# Editing an antibody Fv against phage tail protein X

Target, phage tail protein X: MRRVRSIAGDSVNLLLYRELECCDDASEQALWLLNPGLAEWGPVLPAGVWVALPEVDLKPVAPAPVSAWD

Starting Fv, numbered sequentially along each chain: VH: EVQLVESGGGLVQPGRSLRLSCTASGFTLKNTLMSWVRQAPGKGLEWVAEIILVGVFLHTEYAESVKGRFTISRDDSKSIVYLQMNSLRTEDTALYYCTRTEPLQIIETVILTIYMDVWGKGTTVTVSS VL: DIQMTQSPSSVSASVGDRVTITCRASQSIDYNLNWYQQKPGKAPKLLIYAANRLQSGVPSRFSGSGSGTDFTLTISSLQPEDFASYFCQQDESDRYTFGGGTKVEME

Backbone model:
């Protein structure tokens, strides 16, 4: 599971945008579910916090319509 | 009670395939990181693979020794994790455990720890001519 | 992959003894080390996570210490139920690795 370190002043949205070039609600929800206890830092992260990313490791999926093969 | 029960082990010849199943109960498999760990007879533990599915985001990872031969998958509606083992070798002979793996932020030391808090009893795979 | 070297491979001890097991990582793993106990014929059980944090239900005679590359599991006063094998595991990388194990057996 790919992990990155925060930069001082990061929010979850800013971190998602910087690392994955997206910050939609689905990615944000997935990030919170992947990182139990992250919320204890508060809405703004200090530098150096490890965050697991909601990233597909196998192959990119970019369908416009919703697929049943999830 | 949280429980993991493995099945599908057996005796197979080298080059053959086998599919292991891990049935989870007492917790929701959805959004949970799951792993397979194996233990060769009289040997130590070896992590094999992990899987998590959160919404549409799928993550899998494999130990180098099994990459390209083994595939981990899941069916959250049935609460089952699978390990498809192809091109089996004698060195794949082991007791295969299913585990629940927990990521957790540790504030005091600023780390993300990932530990295996629930283990099944294992299912035995023997690869022999 | 990060290699975990565990020592000793076995130790003979008596009830009441202080037992120390060491684990060394081939590179720094910060506090990303877990300890497991495995009794004969049983699945492993988590004892300690994040190098020094006791899992719920684990007796206080177990303790973990260390960071970086060198780690220690200590049993302050060995009990009959502590005769088992012990394994360290690093979780700093995506490809977790275990130490070779230490068997604690009755003298």
């Amino acid at each position: 599971m790919r992990r990155v370190r925060s930069i001082a002043g990061d929010s979850v949205n800013l971190l998602l945008y910087r690392e994955l070039e997206c910050c939609d609600d689905a990615s944000e929800q997935a990030l919170w579910l992947l990182n139990p206890g992250l919320a204890e830092w508060g809405p703004v992260l200090p530098a150096g916090v490890w965050v697991a990313l909601p990233e597909v490791d196998l192959k990119p999926v970019a369908p416009a319509p919703v697929s049943a093969w999830d | 009670e949280v429980q993991l029960v493995e099945s599908g082990g057996g005796l197979v010849q080298p080059g053959r395939s086998l599919r292991l199943s891990c049935t989870a109960s007492g917790f929701t498999l959805k959004n949970t990181l799951m792993s397979w760990v194996r233990q060769a007879p009289g040997k130590g533990l070896e992590w094999v693979a992990e899987i998590i599915l959160v919404g549409v985001f799928l993550h899998t990872e494999y130990a180098e020794s099994v990459k390209g031969r083994f595939t981990i998958s899941r069916d959250d509606s049935k609460s089952i994790v699978y390990l498809q083992m192809n091109s089996l070798r004698t060195e794949d002979t082991a007791l295969y455990y299913c585990t629940r793996t927990e990521p957790l932020q540790i504030i005091e030391t600023v780390i993300l720890t990932i530990y295996m808090d629930v283990w099944g009893k294992g299912t035995t795979v023997t690869v022999s001519s | 992959d990060i290699q975990m070297t565990q020592s000793p491979s076995s130790v003979s001890a008596s009830v009441g003894d202080r037992v120390t097991i060491t684990c060394r990582a081939s590179q720094s793993i910060d506090y990303n080390l877990n300890w497991y106990q495995q009794k004969p014929g049983k699945a492993p059980k988590l004892l300690i996570y994040a190098a020094n944090r006791l899992q719920s239900g684990v007796p206080s005679r177990f303790s973990g210490s260390g960071s970086g590359t060198d780690f220690t599991l200590t049993i302050s006063s060995l009990q009959p139920e502590d005769f088992a094998s012990y394994f360290c595991q690093q979780d700093e990388s995506d490809r977790y690795t275990f130490g070779g194990g230490t068997k604690v057996e009755m003298e």

All structures and effects on binding here are computed predictions, not measurements.

## Step 1

Problem: In the starting design, our first template, VH Leu112 packs against target Arg3, which VL Asn32 and Glu92 only graze. If we introduce VH L112Y + VL N32Y + VL E92P, should we expect improvement?

Solution: No, expect a steep decline. The variant cannot be placed reliably on the target, and no single edit can be blamed.

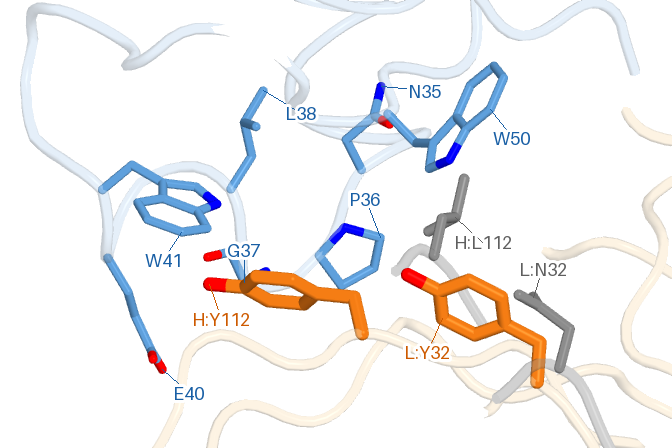
VH L112Y + VL N32Y are overlaid on the template's pose, with old side chains gray, new ones orange and target residues, including Asn35 and Trp50, blue. The close-ups each come from a single predicted structure, whose polar contacts are dashed; the text goes by what most predictions agree on, which may be fewer bonds.

## Step 2

Problem: VH Leu58, in CDR-H2, brushes target Val56 and Leu58. Does VH L58F disrupt association?

Solution: Yes, severe disruption is predicted. No dependable binding arrangement emerges; perhaps a rigid aromatic ring needs more room than this spot offers.

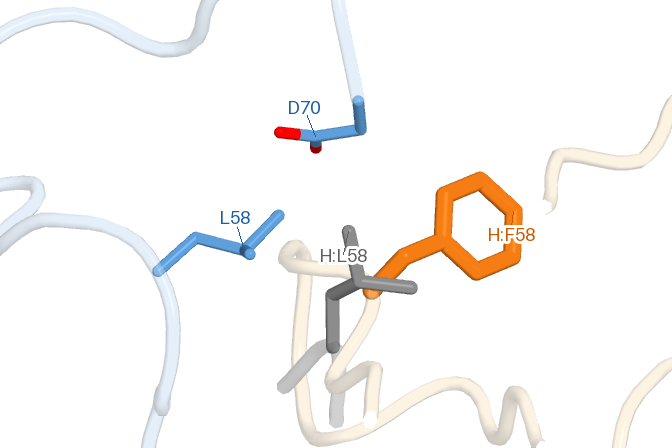
VH L58F is overlaid on the template's pose with target Leu58 and Asp70.

## Step 3

Problem: VH Phe57 in CDR-H2 lies against target Ala26, Ser27, Ala30 and Pro54. In CDR-H3, VH Gln105 hydrogen-bonds to the backbones of target Pro36 and Trp50 and touches Gly37 and Leu38, while VH Ile107 meets target Glu40 and Trp41. Does VH F57Y + Q105H + I107P retain less affinity than the template?

Solution: No, it is predicted to hold more, and becomes the template. VH Tyr57 and Pro107 keep their predecessors' partners. VH His105 trades the target Trp50 bond for hydrogen bonding and packing with Asn35, and VH Glu50 replaces VL Asp94 in bonding to target Met1. Histidine's polar ring plausibly suits that target loop, though its contribution is not isolated.

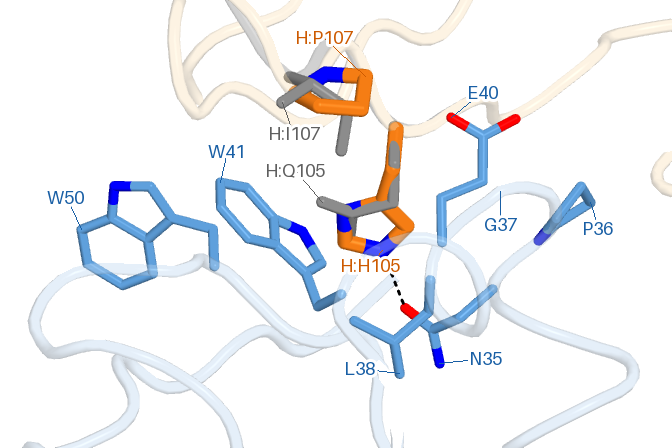
VH Q105H + I107P appear with target Asn35 to Leu38, Glu40 and Trp41.

## Step 4

Problem: VH Asn31 grazes target Leu33, VH Leu104 rests on target Pro36, and VL Asp94 skims target Met1 to Arg3. Should we expect VH N31V + VH L104H + VL D94R to improve the binder?

Solution: No, expect a large decline, with the complex left uncertain. Arginine might be repelled by target Arg2 and Arg3, but the other edits could matter as much.

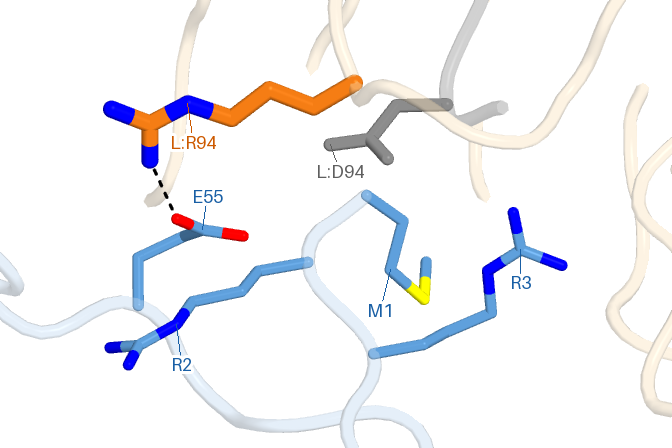
VL D94R appears with target Met1, Arg2, Arg3 and Glu55.

## Step 5

Problem: VH His105 hydrogen-bonds to target Asn35 and Pro36 and lies against Gly37 and Leu38. Does VH H105I disrupt association?

Solution: Yes, modelled association suffers badly, and no reliable placement remains. Isoleucine's side chain cannot hydrogen-bond, which probably matters where both glutamine and histidine do.

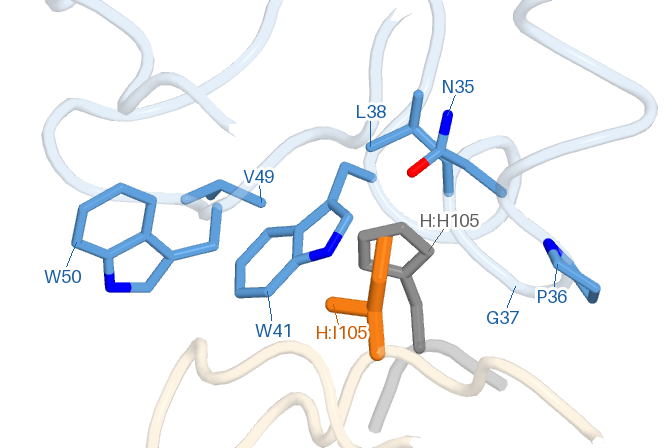
VH H105I appears with target Asn35 to Leu38 and Trp50.

## Step 6

Problem: VH Leu58 now shares a backbone hydrogen bond with target Asp57. Does VH L58Y retain less affinity than the template?

Solution: Yes, far less is predicted, and the binding geometry is unresolved. Tyrosine fares like phenylalanine, suggesting that aromatic bulk fits poorly here, with or without a hydroxyl.

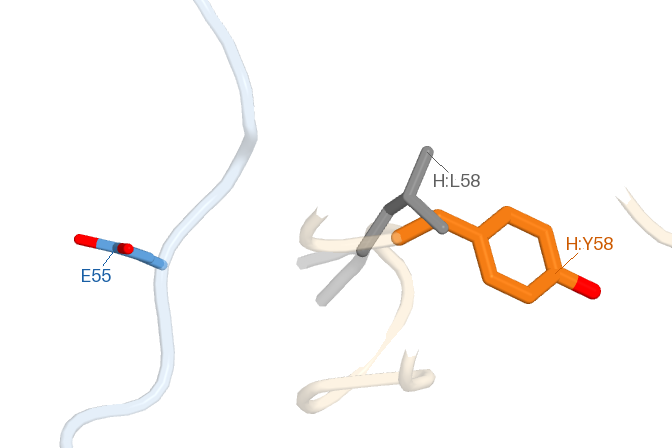
VH L58Y is overlaid on the template's pose with target Glu55.

## Step 7

Problem: VL Asp91, in CDR-L3, hydrogen-bonds through its backbone to target Arg3. If we introduce VL D91S, should we expect improvement?

Solution: No, expect a sharp decline. The bond survives and contacts form elsewhere with target Gly48 and Met1, but VH Ile52 loses target Leu34, and VH Pro107 loses target Glu40 and Trp41. Aspartate's negative charge near the arginine may help orient the whole Fv.

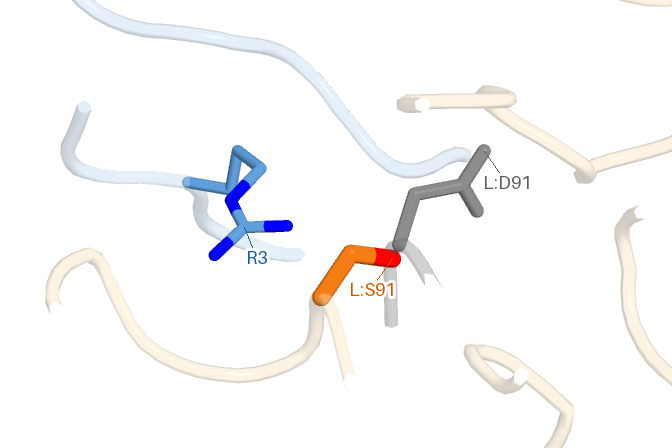
VL D91S appears with target Arg3.

## Step 8

Problem: VH Val110, in CDR-H3, sits against target Trp41 and Val49. Does VH V110L disrupt association?

Solution: No, predicted association is essentially unaffected, and the template stays. Leucine keeps both partners, adding target Gly48 and a backbone bond with Trp50, while VH Pro107 loses target Glu40. This patch seems to accept either hydrophobic side chain.

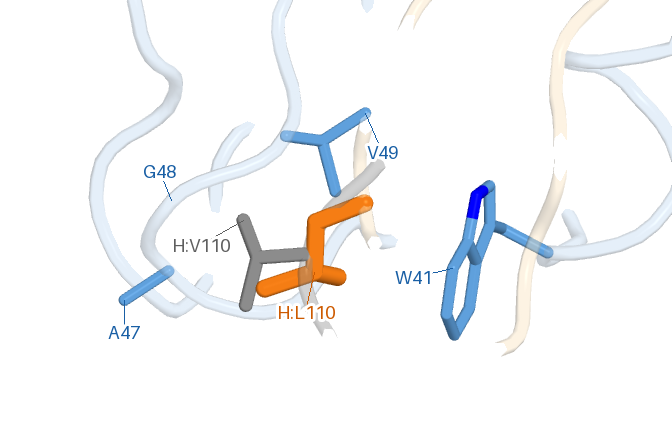
VH V110L appears with target Trp41, Gly48 and Val49.

## Step 9

Problem: VH Val110 still contacts target Trp41 and Val49. Does VH V110S retain less affinity than the template?

Solution: Yes, much less is expected. Like leucine, serine touches target Val49 and gains the Trp50 backbone bond, with the same loss at Glu40. However, it no longer reaches Trp41, so nonpolar contact with that ring is probably what counts.

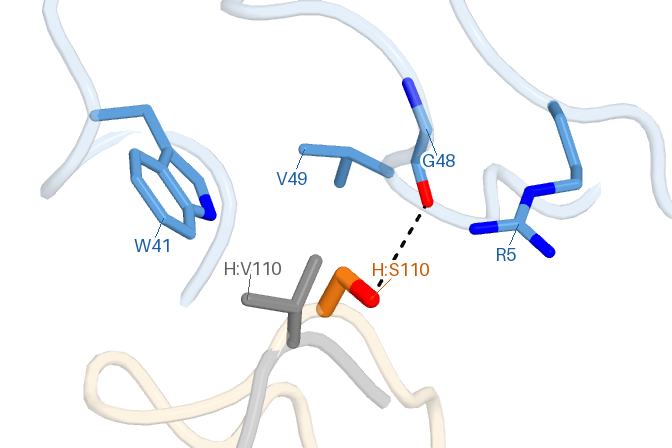
VH V110S appears with target Arg5, Trp41, Gly48 and Val49.

## Step 10

Problem: VH Pro107 leans on target Glu40 and Trp41. Should we expect improvement from VH P107I, which restores the starting residue?

Solution: Yes, improvement is expected, and the edit joins the template. The partners are unchanged, so contacts alone do not explain it; isoleucine may cover the tryptophan better or free the loop's backbone. The gain in step 3 thus likely comes from VH F57Y, Q105H or both.

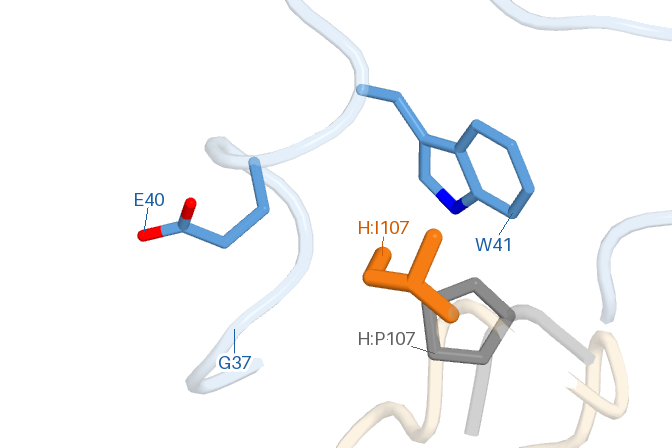
VH P107I appears with target Gly37, Glu40 and Trp41.

## Step 11

Problem: VH Ile52 touches target Leu34; VH Tyr57 covers target Ser27, Ala30, Pro54 and Glu55; VH Ile107 meets target Glu40 and Trp41. Does VH I52L + Y57R + I107L disrupt association?

Solution: Yes, association is predicted to weaken. Both leucines keep the old partners, but arginine swaps tyrosine's packing for a hydrogen bond to target Ser27 and contact with Val56. CDR-H2 also loses hydrogen bonds to target Met1 and Asp57. These losses may outweigh new packing against target Leu33 and Ala52.

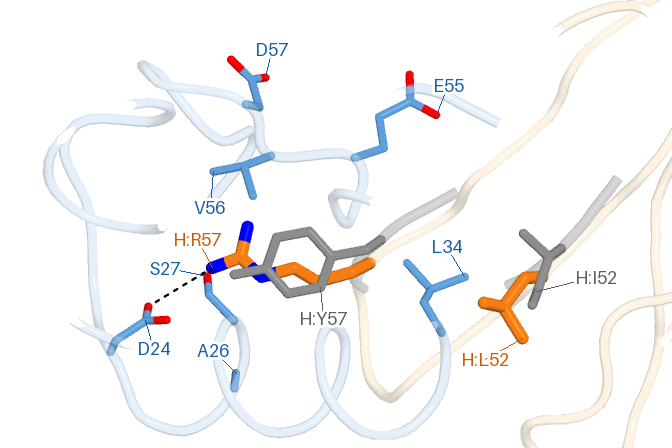
VH Y57R + I52L appear with target Ser27, Leu34, Glu55 and Val56.

## Step 12

Problem: VH Ile114, in CDR-H3, only just reaches target Met1 and Arg3. Does VH I114F retain less affinity than the template?

Solution: No, its computed affinity is higher, and it becomes the template. Phenylalanine packs against target Arg3, although VH Glu50 loses its bond to target Met1. An aromatic face attracts arginine's flat, positive group, a plausible source of the gain.

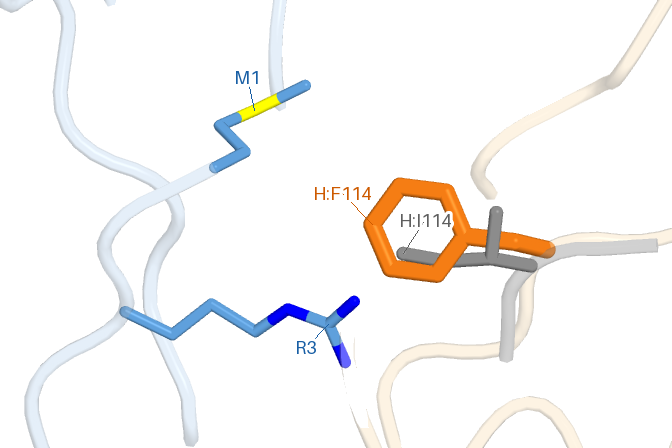
VH I114F appears with target Met1 and Arg3.

## Step 13

Problem: VH Ile52, in CDR-H2, rests against Leu34 on a target helix. If we introduce VH I52S, should we expect improvement?

Solution: No, expect a large decline. The Fv finds no convincing position, possibly because small, polar serine leaves the target leucine uncovered.

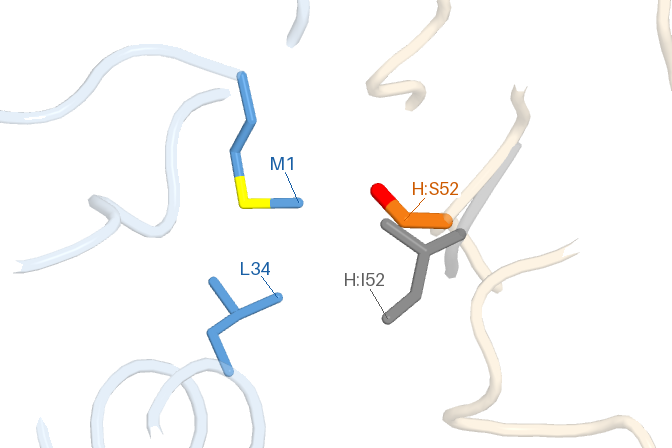
VH I52S is overlaid on the template's pose with target Met1 and Leu34.

## Step 14

Problem: VH His59, in CDR-H2, lies against target Met1. Does VH H59S disrupt association?

Solution: No, modelled association hardly changes, and histidine stays. Serine only skims target Met1 and Glu55, but other contacts may compensate: VH Glu50 bonds to target Met1 again, VH Tyr57 reaches target Ala26, and VH Leu112 meets target Trp50.

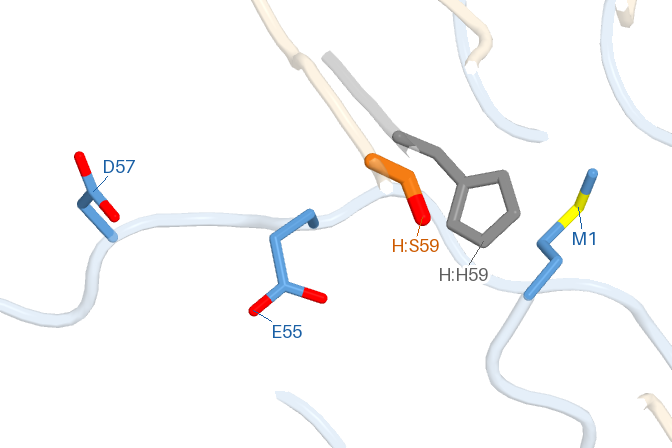
VH H59S appears with target Met1, Glu55 and Asp57.

## Step 15

Problem: VH Ile52 contacts target Leu34, VH Val54 nestles among target Ala30, Leu33 and Leu34, and VH His59 touches target Met1. Does VH I52V + V54N + H59L retain less affinity than the template?

Solution: Yes, predicted affinity falls steeply. VH Val52 loses target Leu34, and VH Leu59 shifts to target Glu55. VH Asn54 bonds to target Ala30's backbone but loses Leu33. Thinner hydrophobic cover on the helix is a likely cause, though the edits cannot be separated.

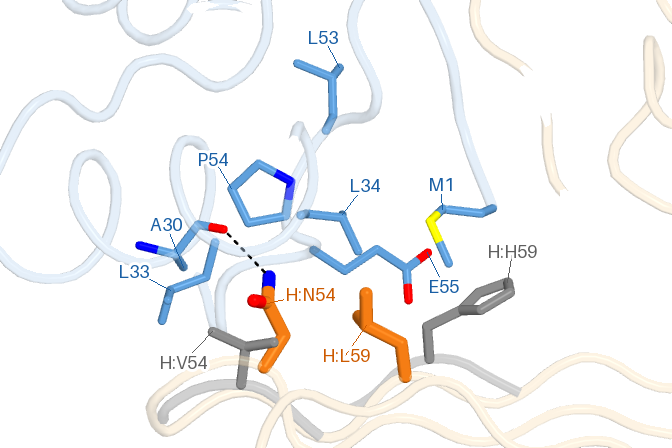
VH H59L + V54N appear with target Met1, Ala30, Leu33, Leu34 and Glu55.

## Step 16

Problem: VH Leu112 now grazes target Asn35, Trp50 and Ala52, VH Phe114 lies on target Arg3, and VL Asp94 bonds to target Met1's backbone. Should we expect VH L112E + VH F114L + VL D94S to improve the binder?

Solution: No, expect a severe decline, with no trustworthy complex to inspect. Removing a ring and a negative charge near target Arg3 could contribute, as could burying the new glutamate.

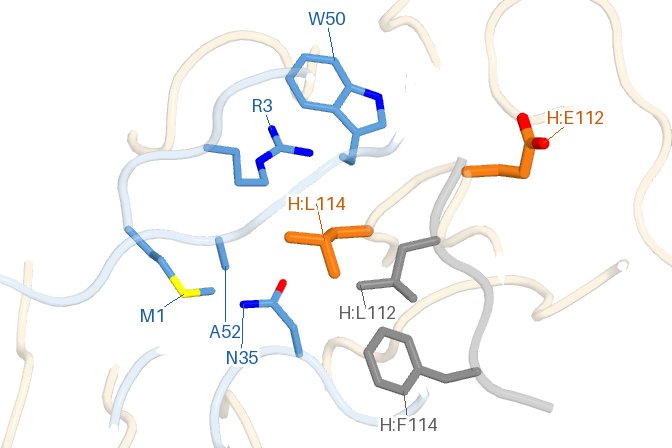
VH L112E + F114L appear with target Arg3, Asn35, Trp50 and Ala52.

## Step 17

Problem: VH His105 still engages target Asn35 to Leu38 through packing and hydrogen bonds. Does VH H105L disrupt association?

Solution: Yes, heavy disruption is predicted, and the placement becomes unreliable. Leucine fares like isoleucine despite its different branching, which points to lost side-chain hydrogen bonding as the likely cause.

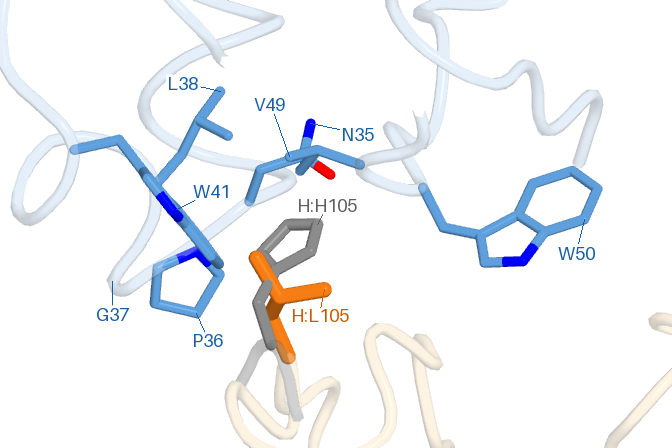
VH H105L appears with target Asn35 to Leu38 and Trp50.

## Step 18

Problem: VH Val56 and VL Tyr31 make no lasting target contact, while VL Glu92 bonds through its backbone to target Arg3. Does VH V56K + VL Y31K + VL E92F retain less affinity than the template?

Solution: No, it is predicted to retain about the same, so the template stays. VH Lys56 brushes target Leu58, VL Lys31 remains unengaged, and VL Phe92 keeps the backbone bond. VH Leu112 gains contact with target Trp50. The edited side chains probably contribute little.

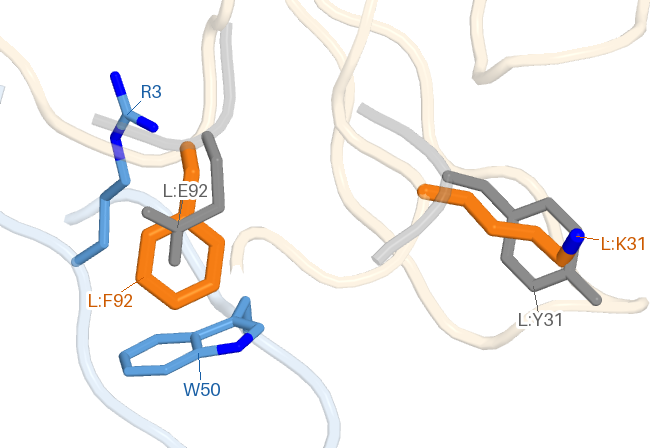
VL E92F + Y31K appear with target Arg3 and Trp50.

## What this target wants

The best design comes from step 12: VH: EVQLVESGGGLVQPGRSLRLSCTASGFTLKNTLMSWVRQAPGKGLEWVAEIILVGVYLHTEYAESVKGRFTISRDDSKSIVYLQMNSLRTEDTALYYCTRTEPLHIIETVILTFYMDVWGKGTTVTVSS VL: DIQMTQSPSSVSASVGDRVTITCRASQSIDYNLNWYQQKPGKAPKLLIYAANRLQSGVPSRFSGSGSGTDFTLTISSLQPEDFASYFCQQDESDRYTFGGGTKVEME

It carries VH F57Y + Q105H + I114F and is predicted to bind far better than the start, with a confidently modelled interface.

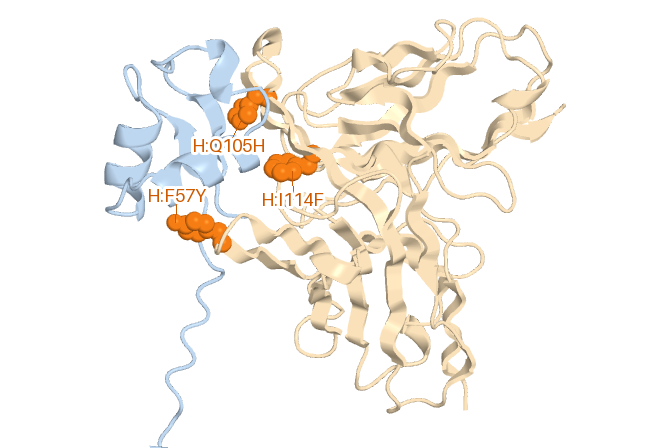
The final complex shows the target in pale blue, the binder in pale orange and side chains that differ from the start as orange spheres.

In CDR-H3, the predictions favor a hydrogen-bonding residue such as VH His105 against target Asn35 to Leu38, hydrophobic VH Ile107 and Val110 (or Leu110) around target Trp41, and aromatic VH Phe114 against target Arg3. In CDR-H2, they favor nonpolar VH Ile52 and Val54 at target Leu34, with a ring at VH 57 across target Ser27, Ala30 and Pro54, although the evidence for VH 54 and 57 comes from combined edits. In CDR-L3, they favor keeping acidic VL Asp91 near target Arg3.

The predictions disfavor aliphatic residues at VH 105, aromatic rings at VH 58, proline at VH 107, and serine at VH 52, VH 110 or VL 91. There appears to be more freedom at VH 56, VH 59 and VL 31.